Nanobody edits against a Microbacteriaceae AcrR-like transcription factor

The starting design was a 122-residue nanobody (VHH) that sat on a mostly helical face of an AcrR-like transcription factor from Microbacteriaceae. All structures were modelled, and every verdict on binding is a prediction drawn from those models rather than a measurement.

Target, possibly one domain of the protein: MHTPTYDKRQSTIVDVARAIVAGHGPEAVTMSALAEGTGLSRPAIYQYFSSSAHVLGELVLNDMADLSNEVERIVGAIDEPTEQIRAWIHYCLAYLSTGEHQAIMTIGRSSLPEEHLGVVKAMHGFFMEQLVRPLDQLGVEDARSLCGMIYGAVSAAAGRIAEGGEFLTEARLLETFVDAGLESTLANRQAHLPAAD

Starting nanobody: EVQLQASGGGLVQAGGSLRLSCAASGSNFDQYYYAWYRQSPGKERELVAKSFDVYTEYADSVKGRFTISNDAAKNTVDLQMNSLKPEDTAVYYCNALHVGGRRSDSSDYNVWGQGTQVTVSS

Structure prediction before any mutation:
Amino acid sequence: MHTPTYDKRQSTIVDVARAIVAGHGPEAVTMSALAEGTGLSRPAIYQYFSSSAHVLGELVLNDMADLSNEVERIVGAIDEPTEQIRAWIHYCLAYLSTGEHQAIMTIGRSSLPEEHLGVVKAMHGFFMEQLVRPLDQLGVEDARSLCGMIYGAVSAAAGRIAEGGEFLTEARLLETFVDAGLESTLANRQAHLPAAD
Amino acid sequence: EVQLQASGGGLVQAGGSLRLSCAASGSNFDQYYYAWYRQSPGKERELVAKSFDVYTEYADSVKGRFTISNDAAKNTVDLQMNSLKPEDTAVYYCNALHVGGRRSDSSDYNVWGQGTQVTVSS
């Protein structure tokens, strides 16, 4: 039976990797740097992870899981679709705008183990469904495309915040942008309703 | 970066009500989960209520009696405590935990206010 000590060592290695990525970029995460940062020997690190790419894959997965799980929890507590959309945007803007998350986004996905990439893609899909579902409920015809556009706008705003922009300024801009887009999309849907009542 | 100032504690009789308030200073109020924790003598600190935007979470022991509310315009997080019981006696702490990024005890991401005493007499 593995002990709390084993689990703590594994998470400590990932936490050190997180700090290295935030301070020096993902290229600085080497097995030697992980050993130095944790105080463990290189052989000890290898008992938990086969490569630095494996460690980075776990870091990316943990970051995506954190975002996905919290968005599900917050949106799941709301019944009204427009409020679900607003909460999704608000939480994602706050999450994506942190310097820590921005640094993790610099990790090249093509260098990650295939099994991590597959899980990350699945969790990203689940995260996006929390926005697709309320858009569908409002009658948006191509909810998946609109969700992608909204995510892109949130990502751009988060980048500006991470570079020193003000959260409230970007949040208001996003709200205005998305509200206008939803209003126009819903008006177009009304035009397609059958003439028969 | 955010600083927290808790107030509103005091002595109250069982069945009474009390409202705690936590003033958060800083320009990034909307980027944190806010929570109230409490610690009774001889016990570990426990979560009472947590909020982010419209999302709320409560300990089973206070559900239906306590209400957490955020006011971003005033930068305050309040805990309305109704139907108070002697077992609610504790030091109450407000906490701000940054949304996203790190799961760490760094003071930049996990901020604690000073405690305020709540005493519920029989």

Numbering is sequential along each chain, with no antibody scheme applied. In CDR1, D30 and Q31 lay against target F167, and Y33 hydrogen-bonded to target E70. In CDR2, F52, V54 and Y55 covered the surface around target I74, while D53 paired with target R86. CDR3 placed V99 against target Y91, A94 and Y95, and R103 against target D66. Each mutant was made from, and compared with, the best design so far, called the parent.

1. R102F vs. the parent: predicted to bind far more weakly. The mutant could not be placed reliably on the target. R102, in CDR3, had made no lasting contact, so no lost interaction explained the cost of replacing a flexible, charged side chain with an aromatic ring.

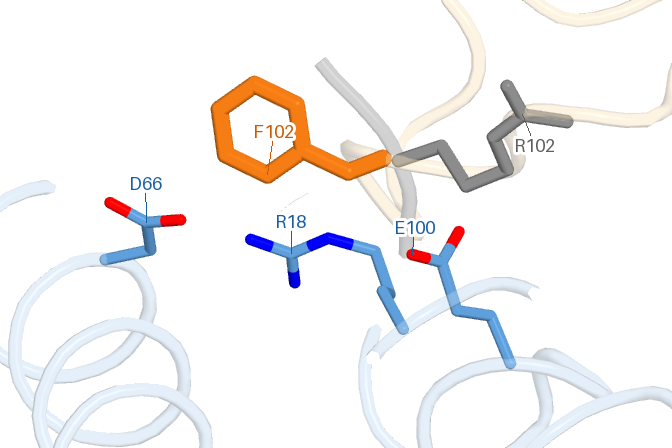
R102F overlaid on the parent's pose near target R18, D66 and E100, with the old side chain gray, the new one orange and target residues blue. In every panel, a dashed line is a polar contact in that particular model; the text follows the consensus of the predictions, so the two can differ.

2. With V99I, binding would probably be compromised. The CDR3 valine had rested against target Y91, A94 and Y95, and the mutant had no dependable pose. Isoleucine keeps the hydrophobic character and adds just one carbon, so the reason was unclear.

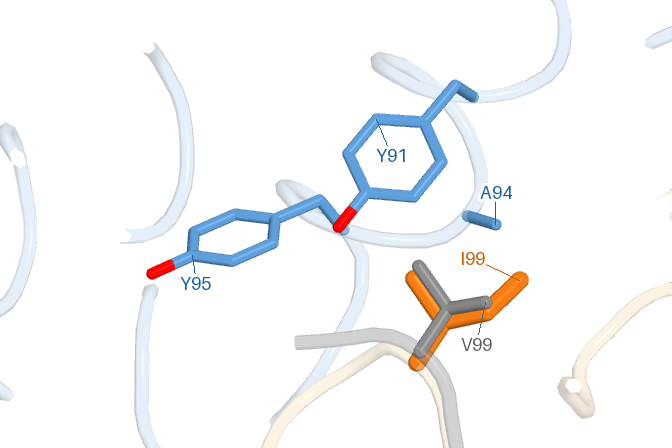
V99I overlaid on the parent's pose, with target Y91, A94 and Y95.

3. Mutant R102E. Predicted outcome: a large loss of affinity. The binding position became uncertain. A negative charge may have been unwelcome near acidic target residues such as E100, although the uncharged phenylalanine had also fared badly here.

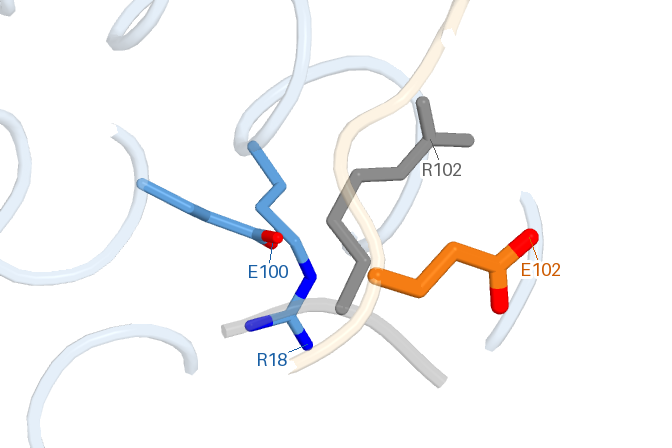
R102E overlaid on the parent's pose, with target R18 and E100.

4. V99T, G101L and R102K together vs. the parent: much weaker in the prediction. Of these CDR3 residues, only V99 had been steadily engaged, in the patch at target Y91, A94 and Y95. No clear pose emerged, and this mutant alone could not show which edit was responsible.

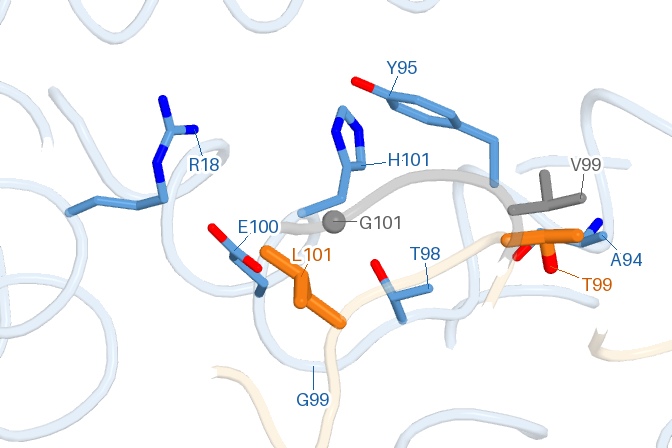
V99T and G101L overlaid on the parent's pose, with target R18, A94, Y95, T98, E100 and H101.

5. If H98N were made, binding would probably be badly compromised. The CDR3 histidine had leaned on target T98, and the mutant found no settled position. The smaller asparagine may have offered too little reach toward that edge of the site.

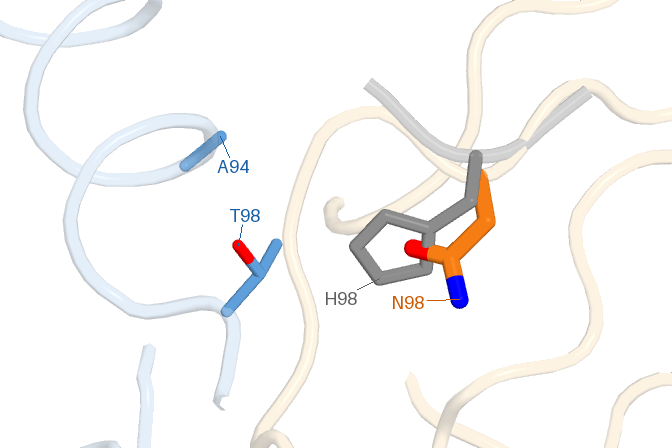
H98N overlaid on the parent's pose, with target A94 and T98.

6. Mutant G101L. Predicted outcome: a steep drop in affinity. The glycine had no regular partner on the target, yet replacing it left the pose unresolved. A long, branched side chain may have been hard to accommodate at this point in CDR3.

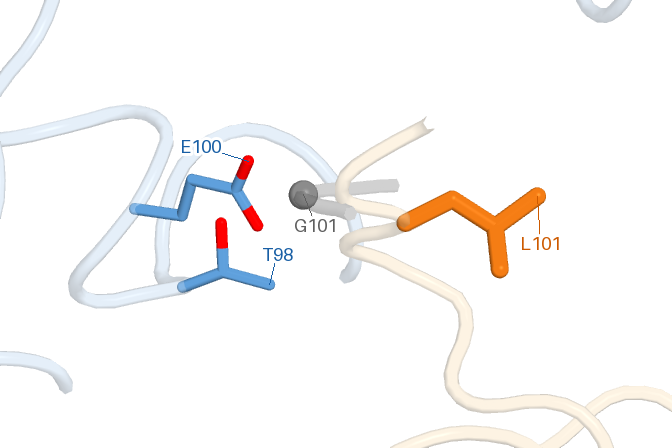
G101L overlaid on the parent's pose, with target T98 and E100.

7. V99T alone vs. the parent: far weaker predicted binding. The model gave no trustworthy placement. Threonine has nearly the shape of valine but swaps a methyl for a hydroxyl, which suggested that the patch at target Y91, A94 and Y95 needed a nonpolar partner.

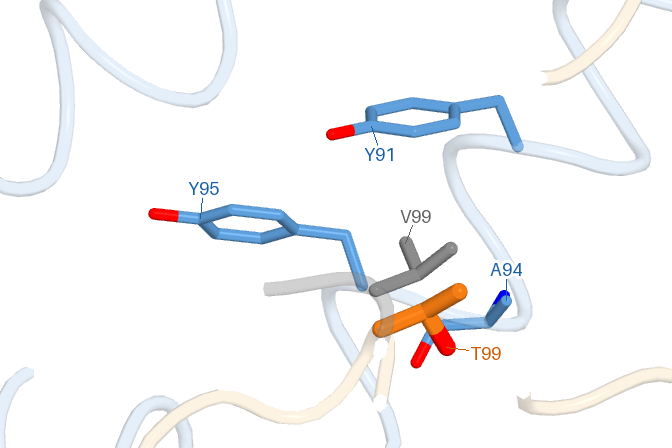
V99T overlaid on the parent's pose, with target Y91, A94 and Y95.

8. With D30H, R102P and R103S, binding would probably be severely impaired. D30 had touched target F167 and L168 and made a backbone hydrogen bond to target H90, while R103 had formed a salt bridge with target D66. Serine cannot make that bridge, but the mutant's uncertain pose could not be traced to one edit.

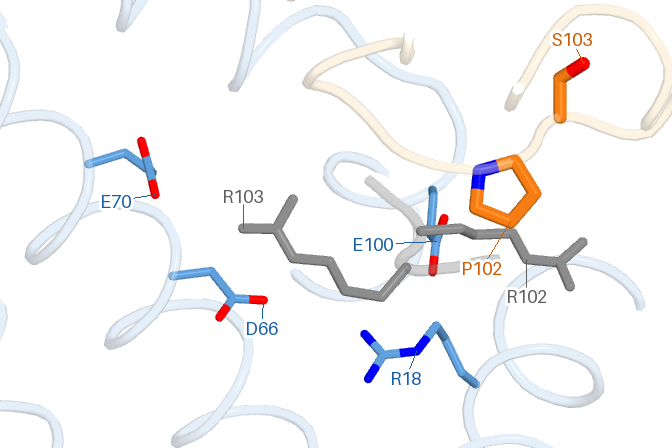
R102P and R103S overlaid on the parent's pose, with target R18, D66, E70 and E100.

9. Mutant D53Y. Predicted outcome: a gain of affinity. The CDR2 aspartate had made a salt bridge with target R86 and a hydrogen bond to target H90. Tyrosine gave up both and lay across target R86, A87 and H90, so broad ring packing apparently suited this spot better than a charge pair. Binder F52 also reached target A94, and binder Y109 hydrogen-bonded to target E100. In CDR1, D30 lost its bond to target H90 and Q31 left target F167. This mutant became the parent.

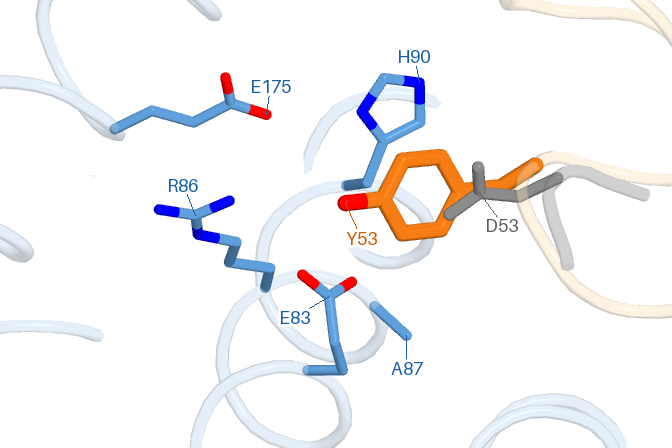
D53Y with target E83, R86, A87, H90 and E175.

10. F52K, Y55F and G100A together vs. the parent: predicted to be far weaker. F52 had sat among target I74, H90, Y91 and A94, Y55 had covered target R73, I74 and A77, and G100 had only grazed the target. The mutant had no reliable pose. Putting lysine's charge into a largely nonpolar patch was a plausible cause, though it was not tested separately.

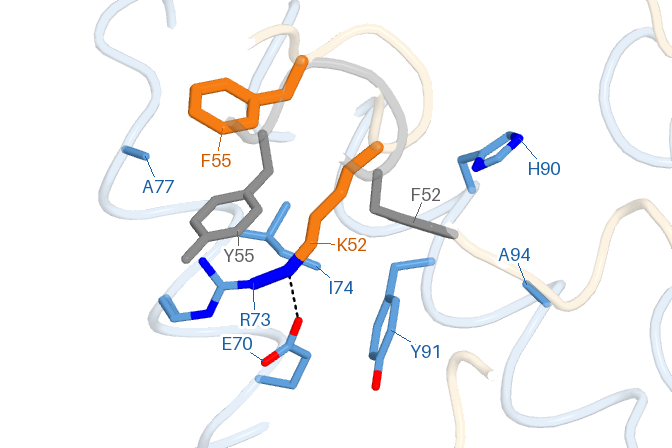
Y55F and F52K with target E70, R73, I74, A77, H90, Y91 and A94.

11. If Q31K were made, binding would probably be compromised. Lysine kept this CDR1 position's hydrogen bond to target S97 and added contact with target F167, so the local contacts did not explain the loss. Farther away, binder Y109 stopped packing against target E100, and R102 replaced R103 as the binder arginine close to the like-charged target R18.

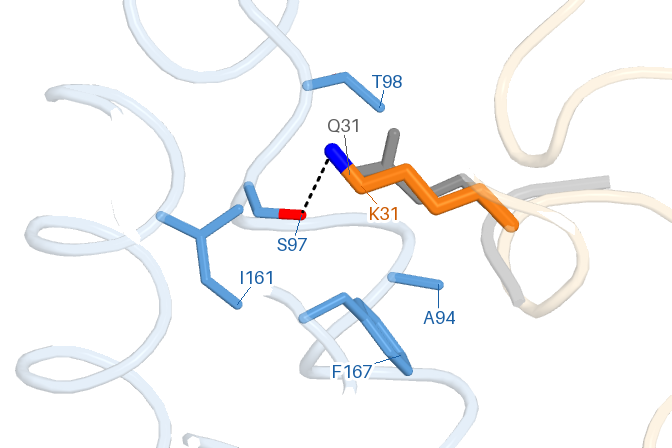
Q31K with target A94, S97, T98, I161 and F167.

12. Mutant R102H. Predicted outcome: essentially no change in affinity. Arginine had only brushed target D66, whereas histidine packed against it and formed a hydrogen bond. A side chain able to donate a hydrogen bond may be easier to accept here than phenylalanine or glutamate. The new contact brought no net benefit, and the parent was kept.

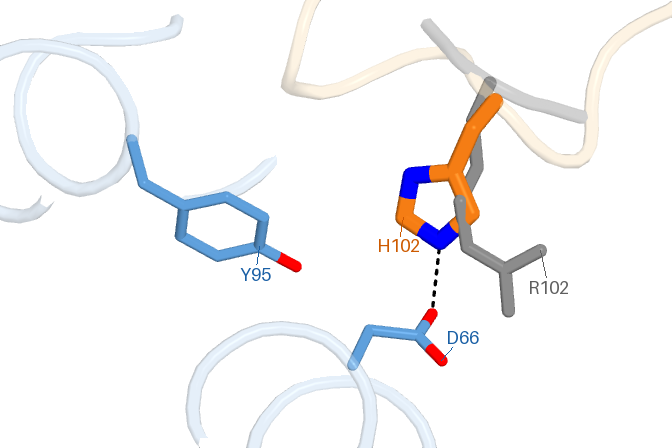
R102H with target D66 and Y95.

13. D30N vs. the parent: stronger predicted binding. Both side chains rested on target F167, and the neutral amide probably suited that nonpolar neighbour better than a carboxylate. Binder Y53 also gained a hydrogen bond to target E175, while binder V54 eased away from target I78. The edit was carried forward with D53Y.

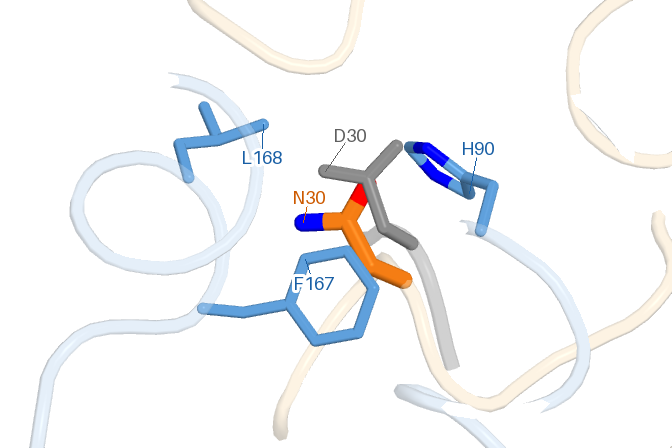
D30N with target H90, F167 and L168.

14. With Q31K on this new parent, binding would probably be badly compromised. Glutamine had hydrogen-bonded to target S97 and touched target T98, and this time the lysine mutant could not be placed with confidence. Two predicted losses suggested that the position preferred a neutral amide to a longer, charged side chain.

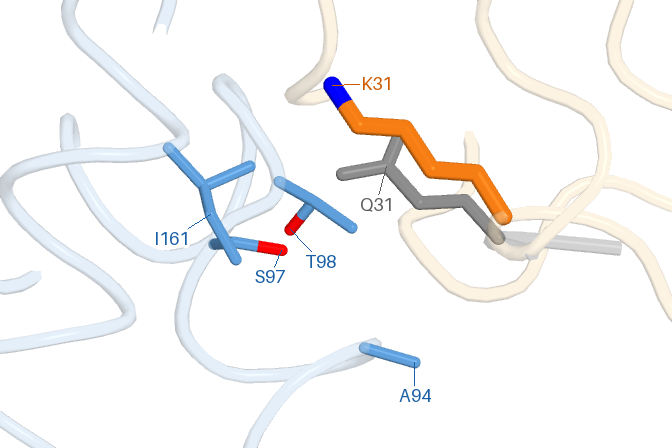
Q31K overlaid on the parent's pose, with target A94, S97, T98 and I161.

15. Mutant V99I, on the current parent. Predicted outcome: about the same affinity. Isoleucine stayed against target Y91 and Y95 but lost target A94, and binder Y33 gained a hydrogen bond to target Y91. The same edit had hurt the starting design, so its effect seemed to depend on the rest of the binder. The parent was unchanged.

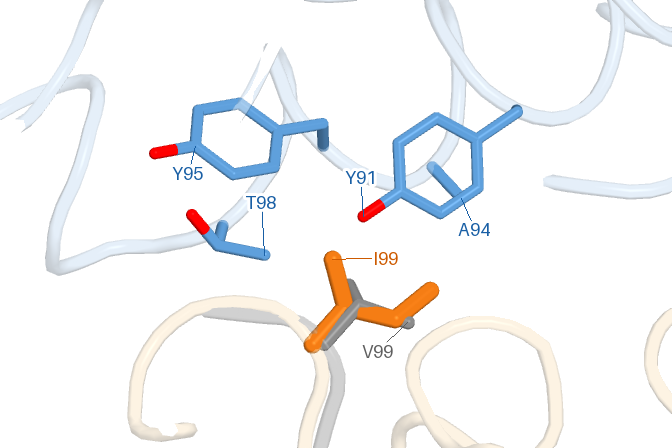
V99I with target Y91, A94, Y95 and T98.

16. Y34M, V54G and G101P together vs. the parent: much weaker in the prediction. Position 34 made no steady contact before or after, and glycine removed V54's light touch on target I78 and E83. Proline found new packing against target Y95, E100, H101 and I104. However, the pose shifted, with binder F52 leaving target H90 and binder Y53 leaving target R86 and A87. The loss of that CDR2 packing may have outweighed the new contacts.

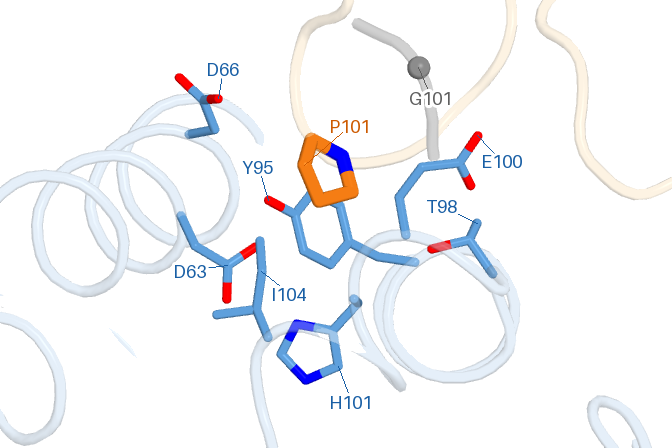
G101P with the parent overlaid on the new pose, near target D63, D66, Y95, T98, E100, H101 and I104.

17. If H98R, V99I and G101P were made together, binding would probably be improved. Arginine traded histidine's contact with target T98 for a salt bridge to target E100. Isoleucine covered target Y91, A94 and Y95, as valine had. Proline, which stiffens a loop, packed against target R18, Y95, E100, H101 and I104, where glycine had made no lasting contact. Binder N30 also reached target L168 and binder R103 reached target A22. Against that, binder Y53 lost its bond to target E175, and binder R102 gave up a salt bridge with target E70 and approached the like-charged target R18. Since V99I alone had been neutral, the gain probably involved the arginine, the proline or both. All three edits entered the parent.

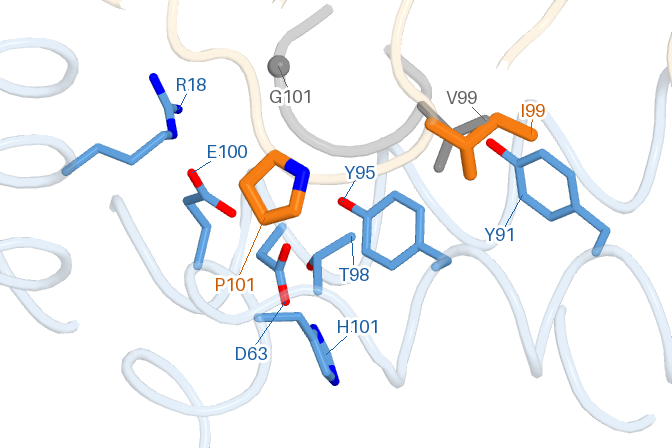
V99I and G101P with target R18, D63, Y91, Y95, T98, E100 and H101.

18. Mutant V54G. Predicted outcome: a large loss of affinity. Valine had only skimmed target I78 and E83, but without it the neighbouring Y53 came off target R86 and A87, and binder E57 lost its salt bridge with target R73. New backbone hydrogen bonds from binder R102 to target R18 and D66 did not compensate. Y53 had slipped in the same way in mutant 16, suggesting that valine held CDR2 in shape and flexible glycine did not. The parent was retained.

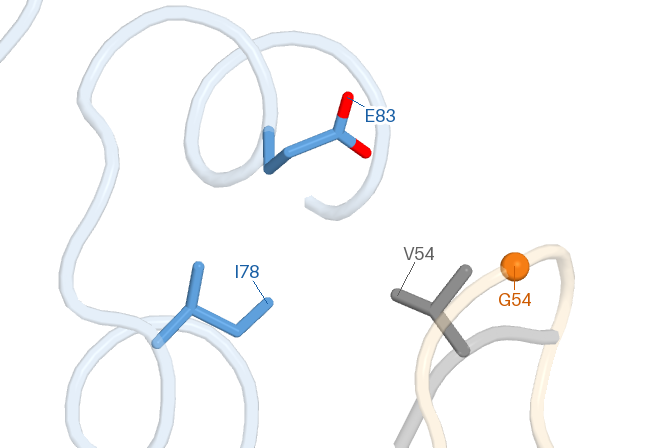
V54G with target I78 and E83.

The best design overall was mutant 17, carrying D30N, D53Y, H98R, V99I and G101P. Its interface was modelled with confidence, and it was predicted to bind far better than the start.

Final nanobody: EVQLQASGGGLVQAGGSLRLSCAASGSNFNQYYYAWYRQSPGKERELVAKSFYVYTEYADSVKGRFTISNDAAKNTVDLQMNSLKPEDTAVYYCNALRIGPRRSDSSDYNVWGQGTQVTVSS

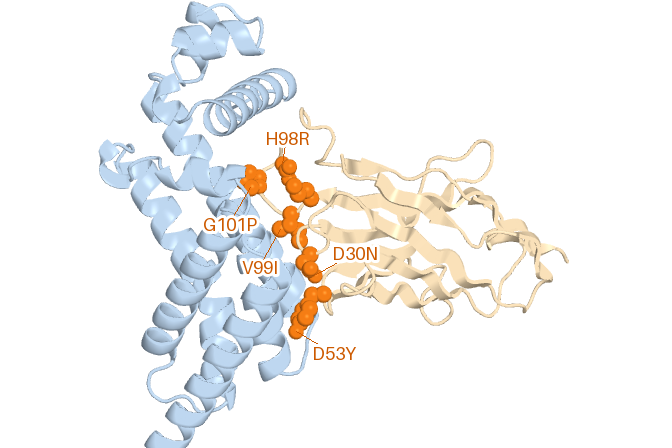
The final complex, with the target pale blue, the binder pale orange and side chains that differ from the start as orange spheres.

For this target, the predictions favored aromatic side chains across the helical face: binder F52 on target H90, Y91 and A94, Y53 on target R86, A87 and H90, and Y33 and Y55 around target I74. Neutral amides suited binder positions 30 and 31, near target F167 and S97. Position 99 needed a branched hydrophobic residue against target Y91, A94 and Y95. As a set, R98, I99 and P101 fitted the region around target Y95 and E100. Salt bridges lined the edge, from binder E57 to target R73, R98 and R103 to target E100, and R102 to target D15.

The predictions argued against lysine at binder position 31, glycine at 54, asparagine at 98, threonine at 99, leucine at 101, and phenylalanine or glutamate at 102. They also favored caution with residues that hardly touch the target, since such a residue may be holding a contact loop in place.